The target is an archaeal HMA domain-containing protein.

Target sequence: MLAAWAWEPELWLWNDYQKIKKLKIHMEVKKMKKKITVEGMHCASCATNIERSLKKISGVESAKVSMMTRKAIIEADEKVTDEELKKAVARAGYKAISIE

Starting antibody Fv, numbered sequentially along each chain: VH: QVQLVQSGAEVRKPGASTKVSCKASGYTFTSSLYHWVRQAPGQGLEWMGIILDFPPFITYAQKLQGRVTMTRDTSTSTVYMELSSLRSEDTAVYYCARTSVSEDEDDSLSDYWGQGTLVTVSS VL: QSVLTQPSSVSGTPGQRVTISCSGSSSNIENEVINWYQQLPGTAPKLLIYGNSRRLSGVPDRFSGSKSGTSASLAISGLQSEDEADYYCAALDVNNFTEVFGGGTKLTVL

This is the structural model for those sequences.
Amino acid sequence: MLAAWAWEPELWLWNDYQKIKKLKIHMEVKKMKKKITVEGMHCASCATNIERSLKKISGVESAKVSMMTRKAIIEADEKVTDEELKKAVARAGYKAISIE
Amino acid sequence: QVQLVQSGAEVRKPGASTKVSCKASGYTFTSSLYHWVRQAPGQGLEWMGIILDFPPFITYAQKLQGRVTMTRDTSTSTVYMELSSLRSEDTAVYYCARTSVSEDEDDSLSDYWGQGTLVTVSS
Amino acid sequence: QSVLTQPSSVSGTPGQRVTISCSGSSSNIENEVINWYQQLPGTAPKLLIYGNSRRLSGVPDRFSGSKSGTSASLAISGLQSEDEADYYCAALDVNNFTEVFGGGTKLTVL
């Protein structure tokens, strides 16, 4: 099946194709999964505070924190950096020991 | 800095056509697309279709297929939306919107909307 | 075609956190990108959140988007009176740039 732009090939210059490709790539979401080990987590409200802080990061789609494992499981846009994750945990009053 | 200025309000009879213009002024981006969105009085938003600034790539909402035509004039930075066989339910404010990716180092996304064009279809 | 369901209205008081839900069939929300738009009274809509959770430049960080499974949500923390508006989720197919809007949610700040 031909894409809509393929039916007008005389209008497709290489530079113009690169412009539409750039726009498509910018709007696509490539997900990554991160696991954060958090120090000092002892209560259910701790987990909720950390989750909310992580979800405030532009590009974090979900965050689930387990008191039992003391880990936060993040699904996020690949543009989200480990430094942003560490800062969000710190804003909630805790410390990220490791991010993997 | 970037503005989208749309043509003025229109009154049309059922069965006629309308053509709304949307002119971009100010700084222009190299990777951008235009959306057309309409809003009937007191109702929500309805997506109508897209046209890319360049190259021409056009997709219409399935509901409007066959009645809508989107064109552009790159020399004047203007896009057009024409809707034919007008009915009373086509009475709405018609918006154009431009989504662009900056060529700057940060590749930031920007979003600009026209002021809207009221098209009234009445007998 | 995809249908996106939003509550017709939500309300909150200044300083509260409110959440606006957006749900659809598993095939449209799960595999598509969610955008969020704000429409202040008497004005054109504007994009707040794109790419499920990315905030447009200039949008306050008290606005956040999330997506899980077949639903998405917009959260507004520290609610302010100027947040009173209509909010629309939209599902975007990035391969052909088609977009479908939800029915909209009127947010009232009490």

None of these binders has been made or tested, and all structures and binding effects are predictions.

Q: Heavy Ser31 grazes target Lys19, Lys22 and Leu23, while heavy Pro56 and light Thr98 make no lasting contact. Is a mutant with glutamate in place of Ser31, glycine in place of Pro56 and tyrosine in place of Thr98 a weaker or stronger partner?

A: Apparently neither, by prediction, so the starting design stays the parent. Heavy Glu31 packs against all three target residues, but forms no salt bridge with either lysine.

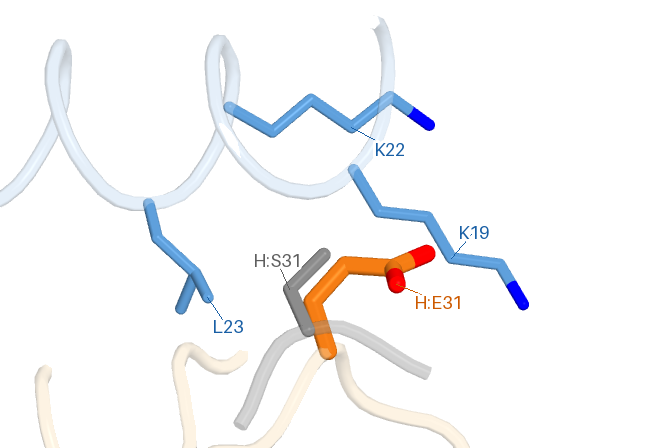
Glutamate (orange) in place of heavy Ser31 (gray), with target Lys19, Lys22 and Leu23 (blue). Dashes in these pictures mark polar contacts in a single prediction; the text follows the consensus of the predictions, so the two can differ.

Q: Light Val94 rests on target Met27 and Glu28. Could you tell me whether alanine in its place is likely to hurt the interaction?

A: No, predicted binding stays about the same, and the parent is kept. Alanine reaches both residues and heavy Leu33 picks up target Met27, so valine's extra bulk seems dispensable.

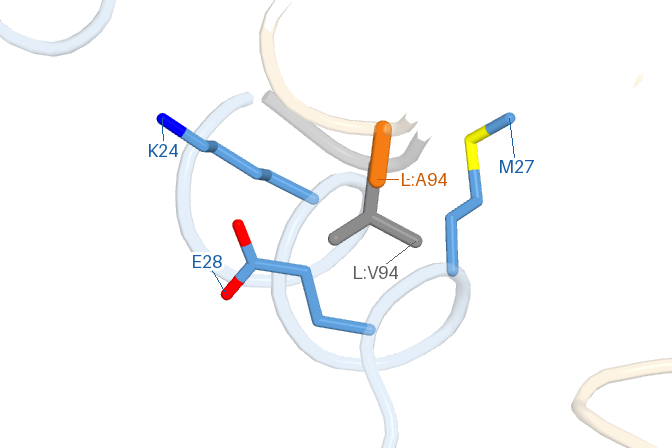
Alanine in place of light Val94, with target Lys24, Met27 and Glu28.

Q: Light Ser53 hydrogen-bonds to the backbone of target Gly59, and light Arg55 to target Ser58 and the Lys56 backbone. Is aspartate in place of Ser53, with glycine in place of Arg55, a neutral change?

A: No, it is predicted to be highly detrimental and is dropped. No reliable complex emerges. Disrupted hydrogen bonds, or a new negative charge beside target Glu61, could be responsible.

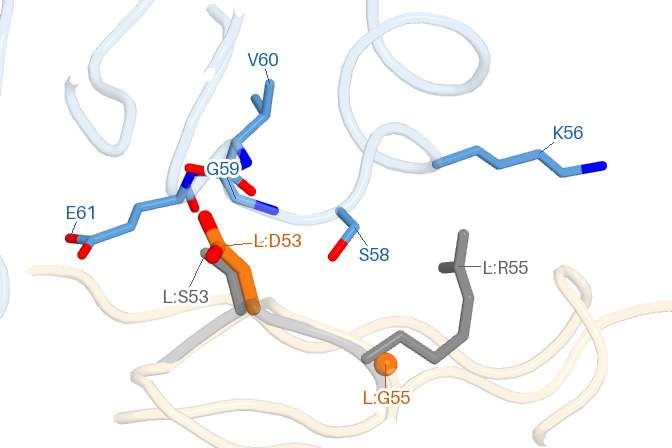
Aspartate and glycine in place of light Ser53 and Arg55, on the parent's pose, with target Lys56 and Ser58 through Glu61.

Q: Heavy Leu33 touches target Leu23, light Val33 touches target Val29, and light Asn52 hydrogen-bonds to target Glu61. My colleague asks whether lysine in place of Leu33, leucine in place of Val33 and serine in place of Asn52 give poorer binding. Do they?

A: Yes, predicted binding is weaker, and the parent stays. The pose is uncertain, but lysine may bring charge onto a hydrophobic patch, and serine may fall short of target Glu61.

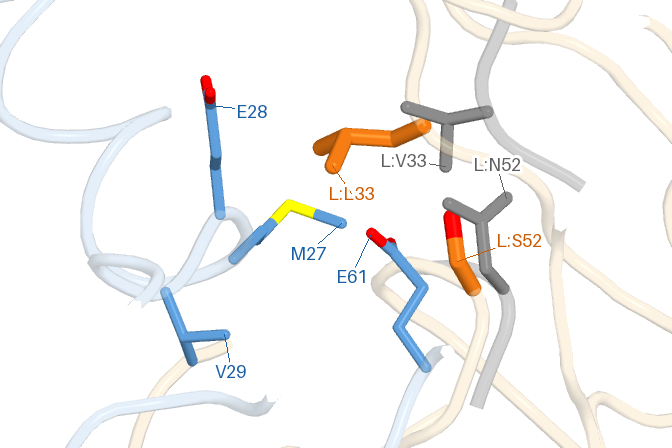
Leucine and serine in place of light Val33 and Asn52, with target Met27, Glu28, Val29 and Glu61.

Q: Heavy Pro56 has no stable contact, light Arg55 holds target Lys56 and Ser58, and light Val94 meets target Met27 and Glu28. Is complex formation favoured or disfavoured by isoleucine in place of Pro56, glutamate in place of Arg55 and glutamine in place of Val94?

A: Strongly disfavoured in the prediction, with no dependable pose, so the mutant is discarded. One possible cause is that glutamate's side chain cannot donate arginine's hydrogen bond to the target backbone.

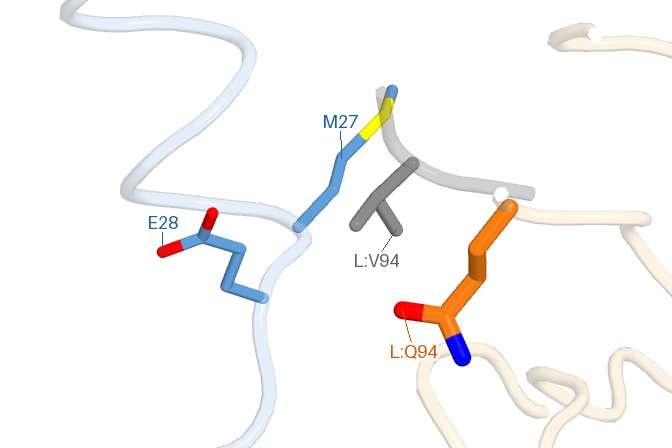
Glutamine in place of light Val94, on the parent's pose, with target Met27 and Glu28.

Q: Heavy Pro55 brushes target Trp12, light Tyr50 brushes target His26, and light Phe97 lies against target Leu23, Lys24 and Met27. Do arginine in place of Pro55 and glycines in place of Tyr50 and Phe97 make a weaker or stronger partner?

A: Much weaker, the prediction suggests, and the parent stands. The mutant finds no convincing pose. Removing two aromatic rings probably costs packing against the target helix.

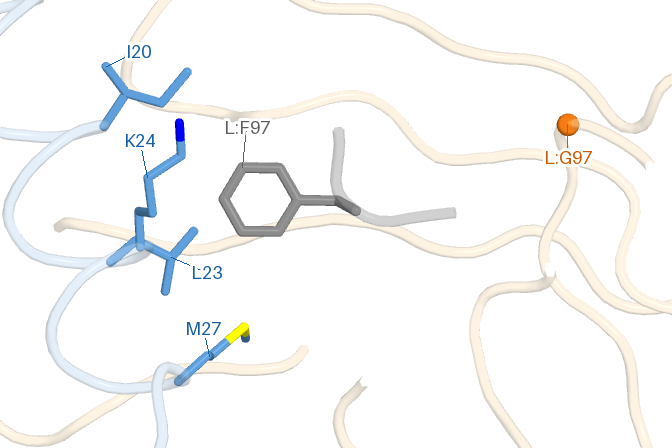
Glycine in place of light Phe97, on the parent's pose, with target Ile20, Leu23, Lys24 and Met27.

Q: Heavy Phe57 lacks steady contact, heavy Ser102 skims target Lys22, and light Arg54 has a salt bridge to target Asp77 and a hydrogen bond to the target's His26 backbone. Are tryptophan in place of Phe57 and aspartates in place of Ser102 and Arg54 likely to hurt?

A: Yes, they are predicted to hurt badly and are rejected. No trustworthy pose results. Charge reversal at light position 54 plausibly turns attraction to target Asp77 into repulsion.

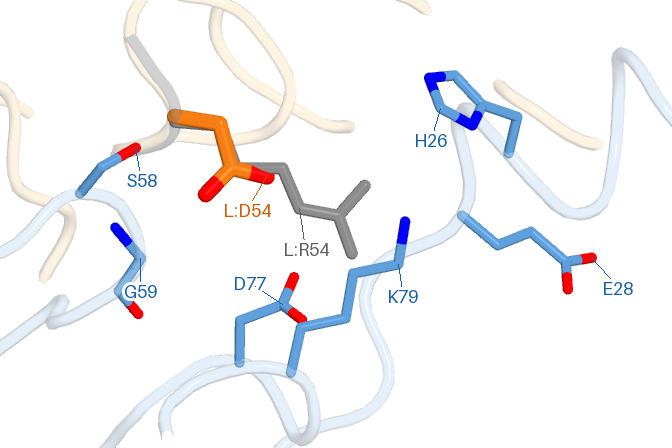
Aspartate in place of light Arg54, on the parent's pose, with target residues including His26, Glu28, Asp77 and Lys79.

Q: Heavy Ser31 grazes target Lys19, Lys22 and Leu23, light Gly51 grazes target Val29 and Glu61, and light Val94 contacts target Met27 and Glu28. Is it neutral to put glutamate in place of Ser31, lysine in place of Gly51 and isoleucine in place of Val94?

A: No, it is predicted to be beneficial, and this mutant becomes the parent. Light Lys51 packs against target Met27 and Val29 and takes over from light Arg54 in bonding to the target's His26 backbone. Light Ile94 keeps valine's contacts, heavy Glu31 only brushes target Lys19, and the salt bridge to target Lys22 passes from heavy Asp107 to heavy Glu103. Lysine's long reach may explain the gain, although it is not tested alone.

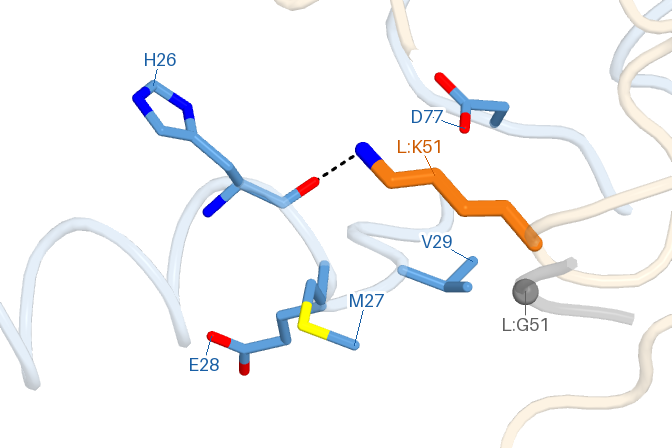
Lysine in place of light Gly51, with target His26 through Val29 and Asp77.

Q: Heavy Val101 leans on target His26, and light Ser53 fits against target Gly59 and Glu61. In your opinion, does a mutant with isoleucine in place of Val101 and lysine in place of Ser53 bind more poorly than the parent?

A: Yes, far more poorly by prediction, so it is set aside. No clear pose emerges, but lysine may be too large where the two backbones pair.

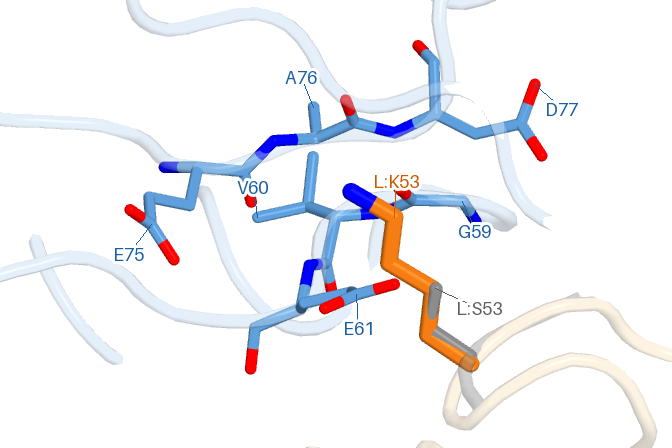
Lysine in place of light Ser53, on the parent's pose, with target Gly59 through Glu61 and Glu75 through Asp77.

Q: Heavy Leu33 contacts target Leu23 and Met27, heavy Leu52 skims target Ile20 and Leu23, and light Ile94 contacts target Met27 and Glu28. Is the complex favoured or disfavoured by glycine in place of Leu33, isoleucine in place of Leu52 and phenylalanine in place of Ile94?

A: Heavily disfavoured, as computed, and none is kept. The pose is unreliable. Glycine may leave a hydrophobic gap, while phenylalanine may crowd its neighbours.

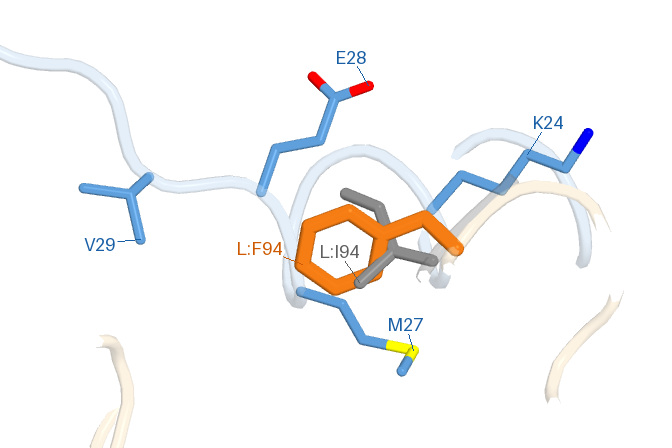
Phenylalanine in place of light Ile94, with target Lys24, Met27, Glu28 and Val29.

Q: Heavy Leu33 meets target Leu23 and Met27, heavy Phe57 has no regular contact, and light Phe97 covers target Ile20, Leu23, Lys24 and Met27. Is the antibody a weaker or stronger partner with proline in place of Leu33, glycine in place of Phe57 and tyrosine in place of Phe97?

A: Far weaker, it appears from the prediction, so the parent remains. No credible pose is found. Proline and glycine might distort the heavy loops, and tyrosine's hydroxyl might suit the largely nonpolar patch poorly.

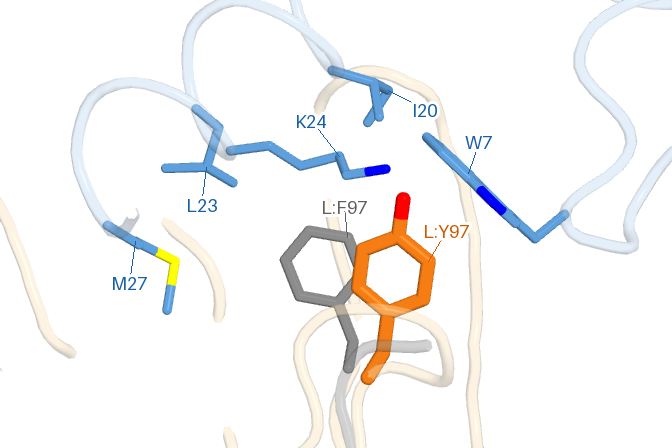
Tyrosine in place of light Phe97, on the parent's pose, with target Trp7, Ile20, Leu23, Lys24 and Met27.

Q: Heavy Pro55 rests on target Asp16, the backbone of heavy Asp106 hydrogen-bonds to target Lys79, and heavy Leu109 makes no lasting contact. Could you say whether serine in place of Pro55, proline in place of Asp106 and tyrosine in place of Leu109 are likely to hurt?

A: No, they are predicted to help, and all are carried forward. The new residues touch only lightly: serine at target Asp16 and Ile20, proline at target His26, tyrosine at target Met27. Heavy Phe54 gains packing on target Ile20 and Leu23, and heavy Glu31 on target Lys22, while light Leu92 loses target Met27. The benefit may come indirectly, from the heavy loops settling against the helix.

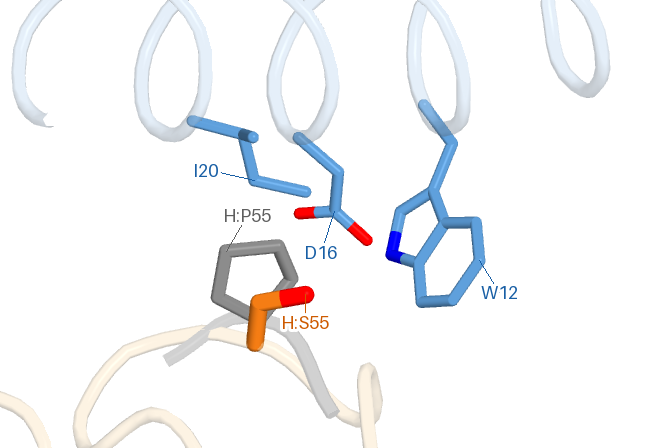
Serine in place of heavy Pro55, with target Trp12, Asp16 and Ile20.

Q: Light Phe97 now sits against target Ile20, Leu23 and Lys24. Is histidine in its place neutral as far as binding goes?

A: No, it is predicted to be very detrimental and is not kept. Histidine retains only target Ile20, and heavy Phe54 and Glu31 lose their packing on target Ile20 and Lys22, respectively. This lone substitution suggests that a smaller, more polar ring cannot cover the patch.

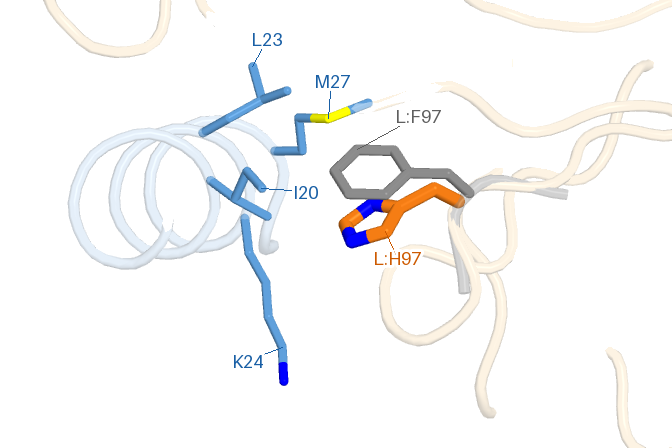
Histidine in place of light Phe97, with target Ile20, Leu23, Lys24 and Met27.

Q: Heavy Val101 touches target His26, and light Arg55 hydrogen-bonds to target Lys56 and Ser58. A colleague wonders whether threonine in place of Val101 and valine in place of Arg55 weaken binding. What is your view?

A: They do in the prediction, so the parent is retained. Threonine adds a hydrogen bond to target His26, but valine loses arginine's contacts. That loss probably outweighs both the added bond and a new one between the light Gly65 backbone and target Ser58.

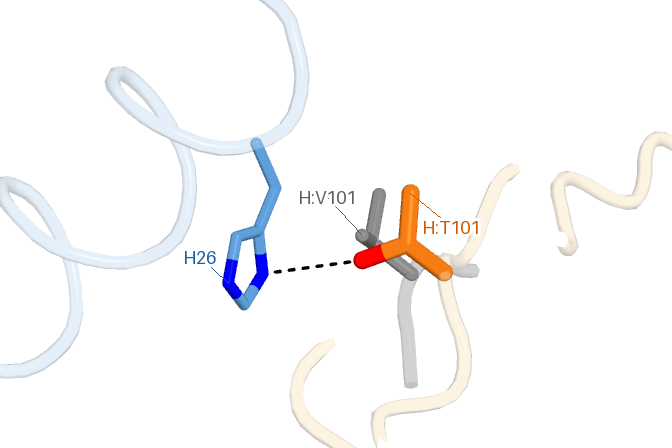
Threonine in place of heavy Val101, with target His26 and the parent laid onto the mutant's pose.

Q: Heavy Leu52 contacts target Ile20, heavy Phe54 contacts target Lys19, Ile20 and Leu23, and light Ser53 pairs backbones with target Gly59. Do phenylalanine in place of Leu52, tyrosine in place of Phe54 and threonine in place of Ser53 favour or disfavour the complex?

A: They greatly disfavour it, as modelled, and are dropped. Heavy Phe52 shifts to target Leu23 and heavy Tyr54 keeps only target Lys19, so neither covers target Ile20. Light Thr53 still bonds to target Gly59 and adds target Ser58 and Val60, but loses the backbone pairing. Either disruption could explain the result.

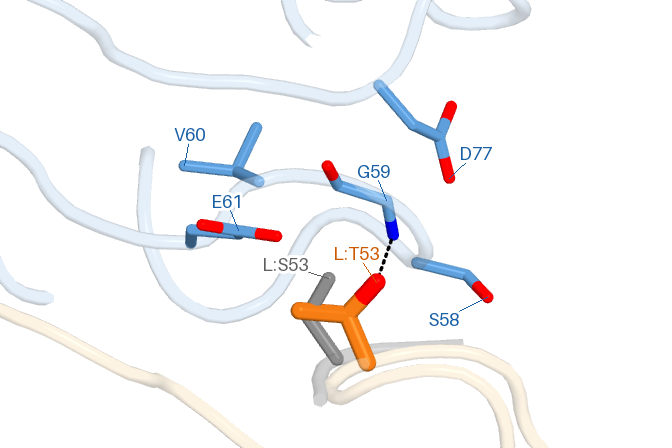
Threonine in place of light Ser53, with target Ser58 through Glu61 and Asp77.

Q: Light Val33 now only brushes target Met27 and Val29. Does isoleucine in its place make a weaker or stronger partner?

A: Stronger, the prediction indicates, and this is the new parent. Isoleucine packs against target Val29, its extra carbon apparently filling a small gap. Heavy Tyr109 also settles on target Met27 and hydrogen-bonds to its backbone, and light Lys51 bonds to the backbone of target Glu28.

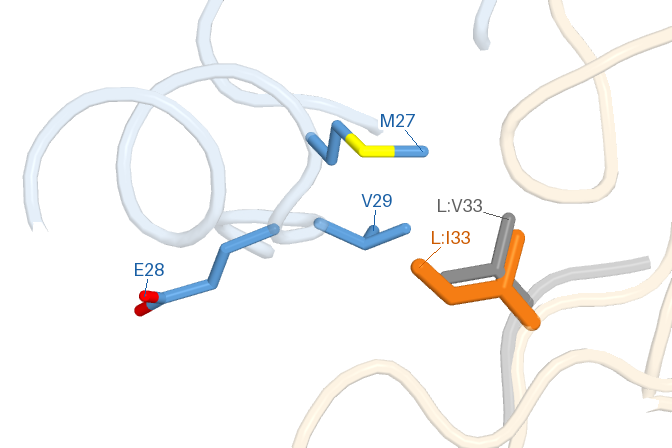
Isoleucine in place of light Val33, with target Met27, Glu28 and Val29.

Q: Neither heavy Pro106 nor light Thr98 touches the target consistently. Are aspartate in place of Pro106 and isoleucine in place of Thr98 likely to hurt?

A: No, predicted binding improves, and both are kept, restoring the original heavy Asp106. Neither new residue makes steady contact. Heavy Glu103 gains a hydrogen bond to target His26, perhaps through a loop adjustment, but the contacts offer no direct explanation.

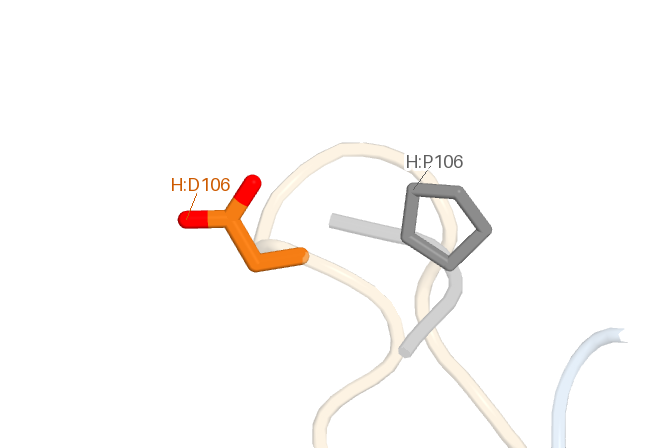
Aspartate in place of heavy Pro106, with the parent laid onto the mutant's pose.

This last mutant is the best design, predicted to bind far better than the start and with a confidently modelled interface. It carries heavy Glu31, Ser55 and Tyr109, and light Ile33, Lys51, Ile94 and Ile98.

Final sequence: VH: QVQLVQSGAEVRKPGASTKVSCKASGYTFTESLYHWVRQAPGQGLEWMGIILDFSPFITYAQKLQGRVTMTRDTSTSTVYMELSSLRSEDTAVYYCARTSVSEDEDDSYSDYWGQGTLVTVSS VL: QSVLTQPSSVSGTPGQRVTISCSGSSSNIENEIINWYQQLPGTAPKLLIYKNSRRLSGVPDRFSGSKSGTSASLAISGLQSEDEADYYCAALDINNFIEVFGGGTKLTVL

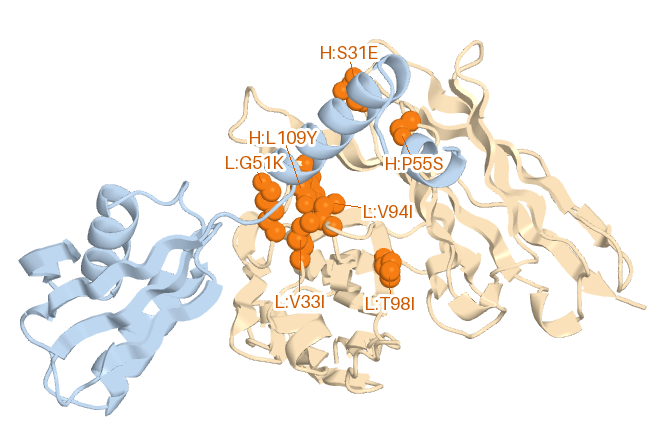
The final complex, with the target pale blue, the binder pale orange and side chains that differ from the start as orange spheres.

Against this target, the predictions favour hydrophobic cover for its helical Ile20, Leu23 and Met27 and the adjoining Val29. The clearest evidence, from single substitutions, supports phenylalanine over histidine at light 97 and isoleucine over valine at light 33. Heavy Leu33, Leu52, Phe54 and Tyr109 extend that cover, and light 94 accepts alanine, valine or isoleucine.

They also favour polar anchors: light Lys51 to the target's His26 backbone, light Asn52 to target Glu61, a small light Ser53 against target Gly59, light Arg54 to target Asp77, light Arg55 to target Lys56 and Ser58, and heavy Glu103 to target Lys22 and His26. They argue against replacing light Ser53, Arg54 or Arg55, or putting lysine, glycine or proline at heavy 33, although those warnings come from combined substitutions whose separate effects are unknown.